Designing a minibinder against a DUF4878 domain-containing protein

The target was a DUF4878 domain-containing protein from Bacteroides heparinolyticus.

Target sequence: MKKILMKYGIMVFILSLTSCISRLSPEEEVRNTFEAYMKEMQTGNSQEAVRNFCRGKYKETTTNLLGMMELMGEKTSLYKDYTAIQEIAFLPDYSDVAIVLANMSNNEPISFILHFDNSESWKIYYAEASNLILLKNFINGDHLSEWGIFTISDSDMEDLETIF

Starting binder sequence: EEEEEEEELDEETKEELEEEFMEIFKEMFELKKEDEHGDDHDRKFRKLIYRLLRLFQAGGDERQEVGIEAFKEFMELLNQ

Computed backbone of the complex, before any changes:
Amino acid sequence: MKKILMKYGIMVFILSLTSCISRLSPEEEVRNTFEAYMKEMQTGNSQEAVRNFCRGKYKETTTNLLGMMELMGEKTSLYKDYTAIQEIAFLPDYSDVAIVLANMSNNEPISFILHFDNSESWKIYYAEASNLILLKNFINGDHLSEWGIFTISDSDMEDLETIF
Amino acid sequence: EEEEEEEELDEETKEELEEEFMEIFKEMFELKKEDEHGDDHDRKFRKLIYRLLRLFQAGGDERQEVGIEAFKEFMELLNQ
């Protein structure tokens, strides 16, 4: 009995170590990150979710927007109508940049851009609501699907942040 | 001595941007005054929120400042 319990304890420990060093596919990492973000945003812990999951201009703008919603007495989540990821795409030359197309039950899909810094995690860097067509036109580049997969350089990421 | 020049909006652009923010805030406020909230109401309100998200992301820090100041002005007008 004790030998069996020790074996299971060792096995659980090994499984924990394997999980810690196991690499998920980039798509699984992006999906898990984005779904975790949306879940936190929908459960009312929105400011903490933005601090933990976001960076750059999107972090600043979303923080401000949440504050404005609160001051206007709006109690519903920013992404109340989010339902599911429609598609995840990666840039051909930049495996550390992903685009997530998110379905909204009452509005057009929103495109989110995530960036993976070297040793950290995926962060949401940009979102284009209601203007998905403009985003495709603005970022225009080579694409392999009906959504127009595109190539983004570091300087293009900066331009994307400033989108006119 | 090369300092990076700050992005600066001209006055006409600032005025147009401020007006757009004010229209959005006014419409959001009018929607919130409505008595019942159905799916159509939620859709209109979300569209305005997502339009704000786009406007805030569309430029440098000066665009954000215009939006924040417009919001403060709007809230002050509500208290008159």

All structures and binding changes described here were predicted by computer, and none was measured at the bench.

Round 1 changed the binder's L to F at position 53, and the design ranked worse. In the second helix, L53 had rested against target Y58 and L65. The ring kept these contacts and reached target T61, but binder R54 lost target E128, so the extra bulk may have disturbed its neighbor.

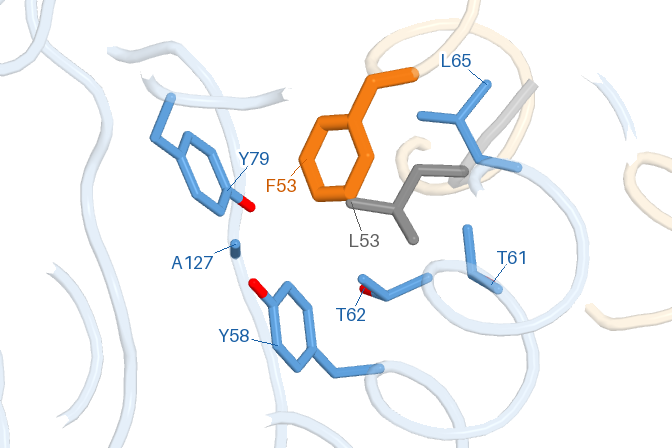
L to F at position 53 near target Y58, T61 and L65, with the old side chain gray, the new one orange and target residues blue. Each close-up shows one of several predicted models, with close polar atoms joined by dashes; the description keeps to bonds found in a majority of the models.

Round 2, R to Q at position 46, was predicted to be deleterious. In the same helix, R46 had formed a salt bridge with target E74 and hydrogen bonds to T76 and the S77 backbone. Glutamine bonded to the target backbone at S77 and L78 but gave up E74, as did binder K32. Losing those charge pairs probably outweighed the gain.

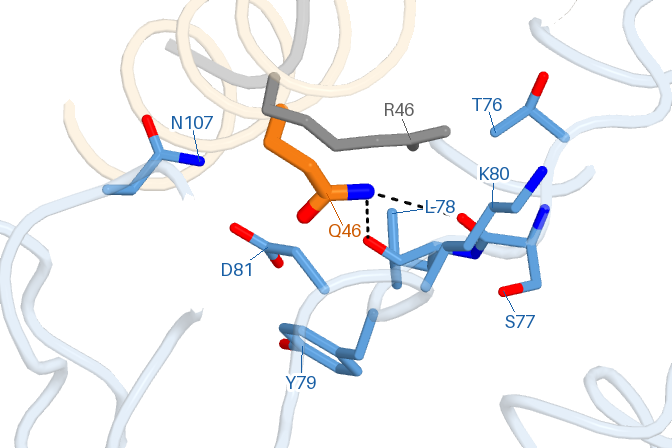
R to Q at position 46, with target T76, S77, L78 and D81.

Round 3 combined E to K at position 19, Y to R at 50 and Q to L at 64, and ranked worse. Position 19 made no lasting target contact. Binder Y50 had lain among target Y79, N107, I110 and A129, hydrogen bonding to D81 and the L78 backbone. Arginine paired with D81 and touched M104 and I110 but lost the rest, while binder L64 gave up a hydrogen bond to target N64. Removing the ring was a plausible cost, though it was not tested alone.

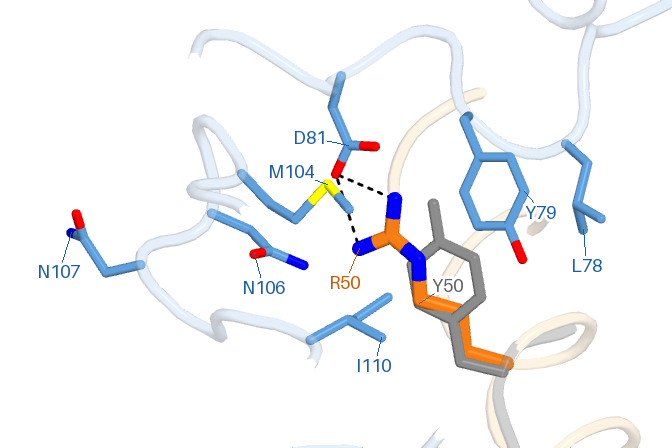
Y to R at position 50, with target Y79, D81, M104 and I110.

In round 4, Q to K at position 64 also ranked worse. This third-helix residue traded its hydrogen bond to target N64 for a salt bridge with E60. It also came near target K57, whose like charge may have offset the new attraction.

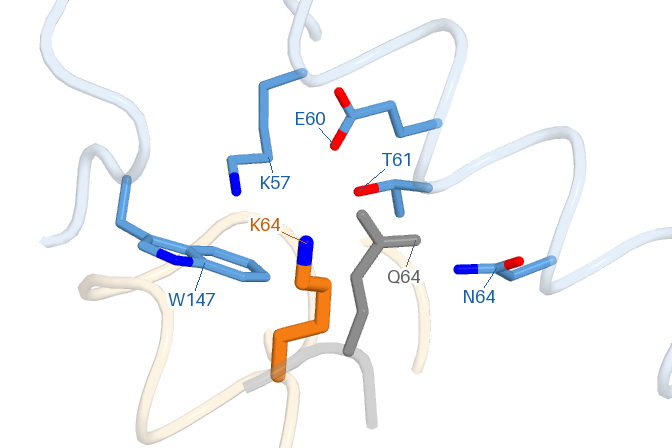
Q to K at position 64, with target K57, E60 and N64.

Round 5 tried R to M at position 46, a mutation predicted to be deleterious. Methionine only grazed the target loop from S77 to D81, and both it and binder K32 lacked the former salt bridges to target E74. A nonpolar side chain seemed poorly suited to a loop offering so many hydrogen-bonding partners.

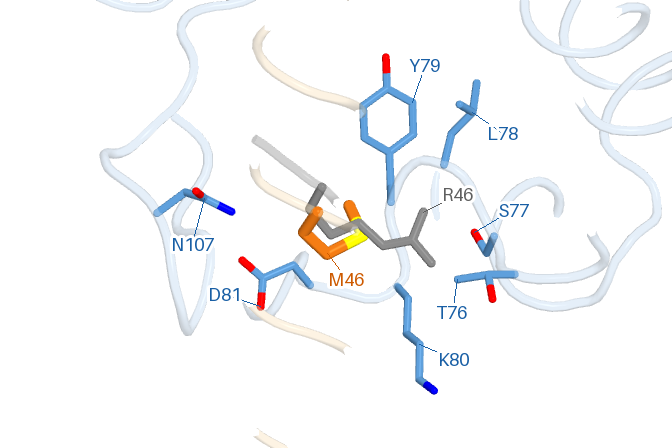
R to M at position 46, with the target loop from T76 to D81.

With F to Y at position 45 in round 6, the design ranked far worse. Binder F45, in the second helix, had leaned on target E74. The mutant could not be placed reliably on the target, so no contacts explained why an added hydroxyl cost so much.

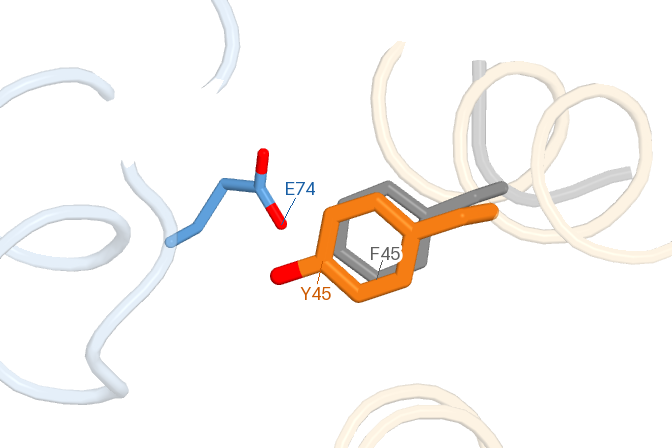
F to Y at position 45, with target E74.

Round 7 brought together F to I at position 45, L to H at 53 and F to Y at 71, and was predicted to be deleterious. Binder I45 scarcely reached target E74. Binder H53 added a hydrogen bond to target T62, and binder Y71 added one to the target L71 backbone while staying against M68, L71 and M72. Polar groups can be costly to bury among nonpolar residues, but no single mutation could be blamed.

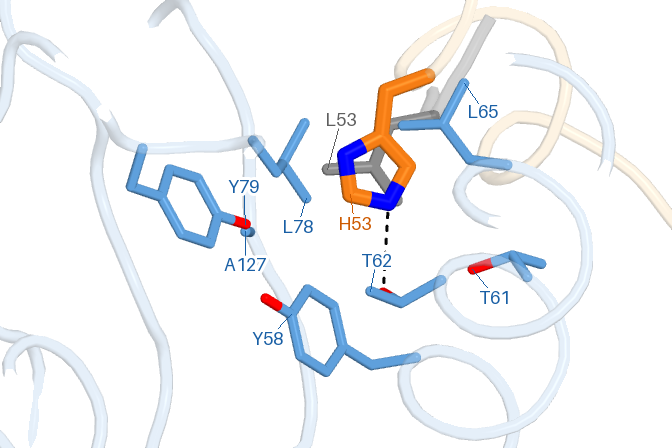
L to H at position 53, with target Y58, T62 and L65.

Round 8 changed D to T at position 10, Q to M at 57 and I to N at 68. The design ranked better and became the current lead, carrying all three forward. Loop position 10 had no stable target contact, and position 68 only brushed target N64 and M68 before and after. Binder Q57, in the second helix, had touched target T61, Y126 and A127. Methionine added contacts with target K57 and Y58, and its backbone hydrogen bonded to K57 and Y126. A flexible nonpolar chain plausibly suited these aromatic surroundings, although its contribution was not isolated.

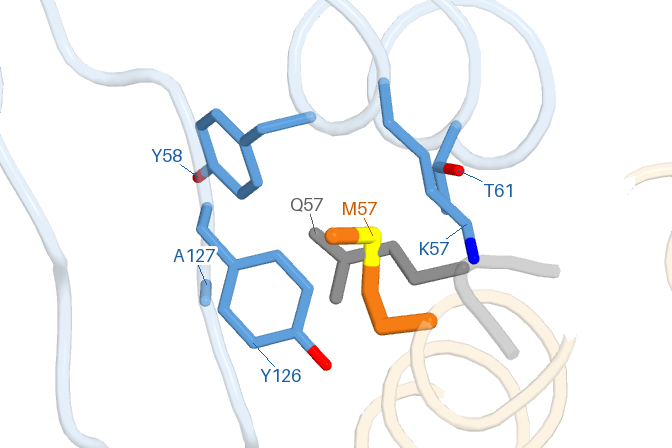
Q to M at position 57, with target K57, Y58, T61, Y126 and A127.

Round 9 made M to L at position 57, Q to Y at 64 and F to V at 74, and ranked far worse than the current lead. Binder L57 touched the same residues as methionine but lost the backbone hydrogen bonds to target K57 and Y126. Binder Y64 settled against target E60 and T61, while position 74 stayed off the interface. Branching at 57 or a smaller side chain at 74 might have altered the binder's fit, but the contacts did not account for so large a drop.

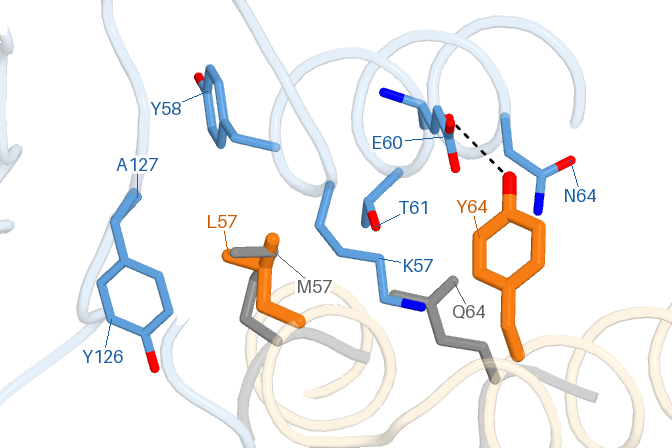
M to L at position 57 and Q to Y at position 64, with target K57, E60, T61 and Y126.

Round 10 returned to R to Q at position 46, which this time was predicted to be beneficial and joined the current lead. The context had changed since round 2. Binder R46 now paired with target D81 instead of E74, lacked its bond to the S77 backbone and sat near the positive K80. Glutamine restored the S77 bond and lay against K80 and D81 without the repulsion. This may explain how the same mutation could have opposite outcomes in two backgrounds.

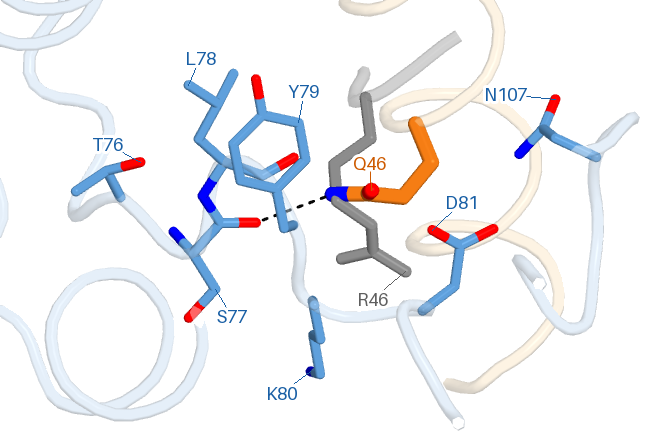
R to Q at position 46, with target S77, K80 and D81.

In round 11, Q to E at position 46 was predicted to be neutral, and glutamine stayed. Glutamate exchanged the hydrogen bond to the target S77 backbone for bonds to the Y79 and K80 backbone, but approached the negative D81. These effects may have canceled.

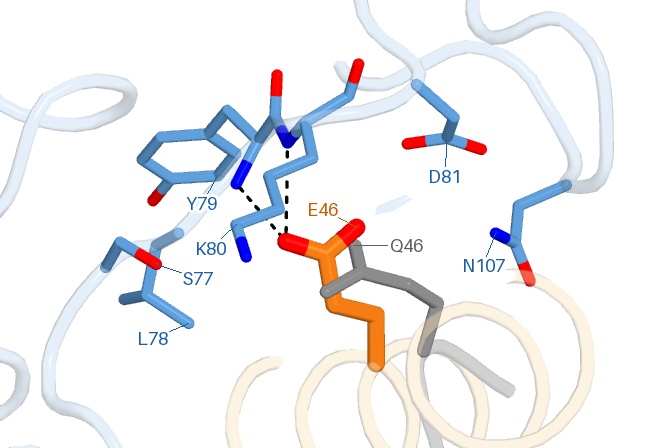
Q to E at position 46, with target S77, Y79, K80 and D81.

Round 12 introduced E to A at position 7, D to P at 42 and M to I at 57, and the design ranked far worse. Binder E7 had been off the interface, D42 had paired with target K80, and M57 had nestled against target Y58 and Y126. No trustworthy arrangement emerged for the mutant. Proline can disrupt a helix and isoleucine branches close to the backbone, so either could have contributed.

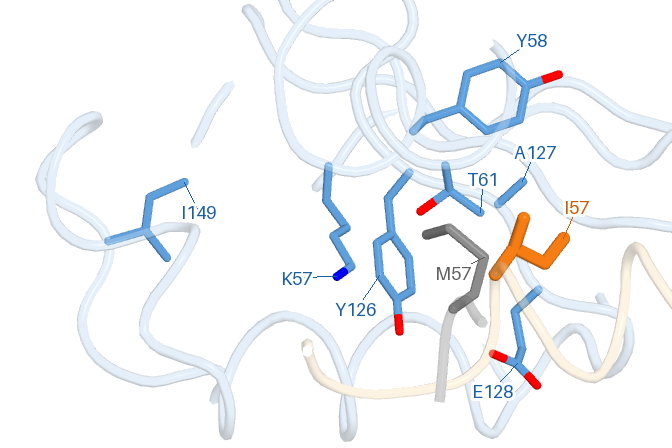
M to I at position 57, with target K57, Y58, T61, Y126 and A127.

Round 13, with Q to R at position 46, K to N at 47 and F to M at 56, ranked worse. Binder R46 regained its salt bridge to target D81, along with its closeness to K80. Binder N47 made a new hydrogen bond to target N107, while M56 kept target T61 but lost the ring's contact with M68. The result agreed with round 10, though the accompanying mutations could also have caused it.

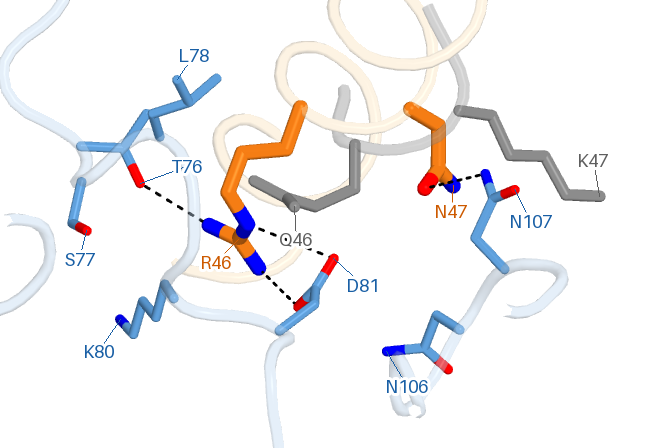
Q to R at position 46 and K to N at position 47, with target T76, K80, D81 and N107.

Round 14 changed I to E at position 49, which ranked better and was carried into the current lead. In the second helix, I49 had contacted target L65, M69 and L78. Glutamate kept them all and added hydrogen bonds to target T76 and S77, including the S77 backbone. Its carbon stem apparently served the nonpolar patch while its carboxylate engaged the loop, outweighing the lost salt bridge between binder D42 and target K80.

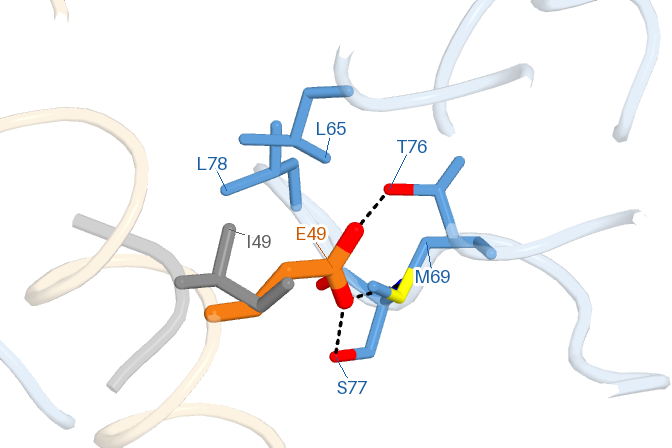
I to E at position 49, with target L65, M69, T76, S77 and L78.

R to D at position 43, in round 15, was predicted to be neutral and was not kept. Both residues touched target N106 and hydrogen bonded to it through their own backbone, which probably explained the indifference to charge.

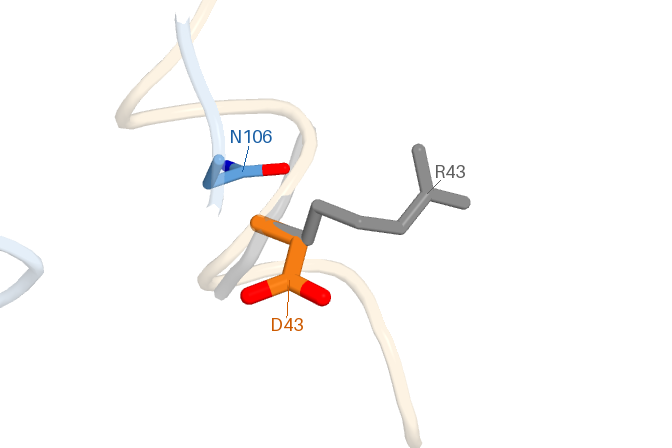
R to D at position 43, with target N106.

Round 16 combined K to Q at position 47, L to V at 53 and R to Q at 54, and ranked far worse. Binder Q47 still bonded to the target N106 backbone but no longer rested against that residue. L53 had lightly touched a hollow including target Y58, L65 and Y79, whereas valine only skimmed L65. Binder Q54 swapped a hydrogen bond to target N107 for one to the A129 backbone. Shortening three side chains may have loosened the fit, but their effects could not be separated.

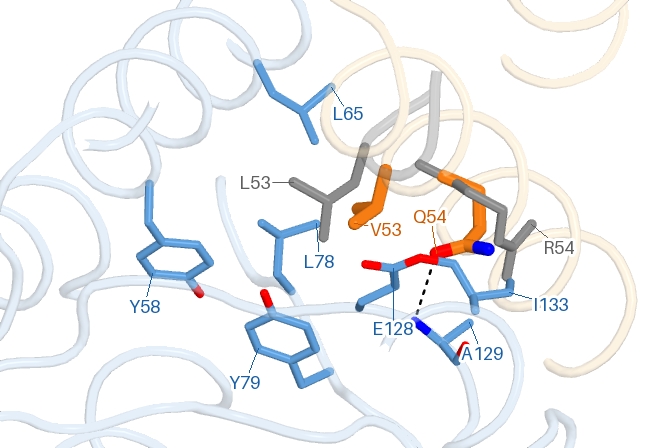
R to Q at position 54 and L to V at position 53, with target Y58, L65, Y79 and A129.

The best design came from round 14 and ranked far better than the start, with a confidently predicted interface. It carried T10, Q46, E49, M57 and N68.

Final binder sequence: EEEEEEEELTEETKEELEEEFMEIFKEMFELKKEDEHGDDHDRKFQKLEYRLLRLFMAGGDERQEVGNEAFKEFMELLNQ

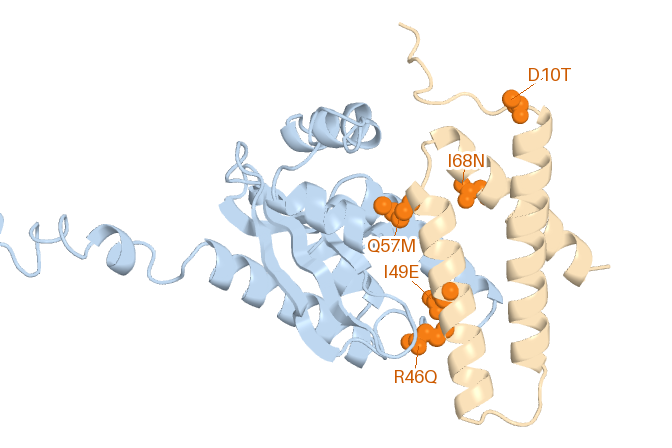
The final complex, with the target pale blue, the binder pale orange and side chains that differ from the start as orange spheres.

For this target, the predictions favored a second binder helix that combined nonpolar contacts with hydrogen bonds. The clearest preferences were glutamate at 49, spanning target L65 and M69 and the loop at T76 and S77, and phenylalanine over tyrosine at 45. Position 46 needed a polar side chain, with glutamine or glutamate favored once arginine sat beside target K80. Leucine was preferred to phenylalanine at 53. Evidence from combined mutations also supported tyrosine at 50, near target Y79 and D81, and methionine at 57, near Y58 and Y126. Binder F25, M28, F56 and F71 covered the target's nonpolar patch around M68 and M72, while position 43 tolerated either charge.

The predictions argued against methionine at 46 and lysine at 64 and, less certainly, against branched residues at 57, proline at 42 and shortening 47, 53 and 54 together.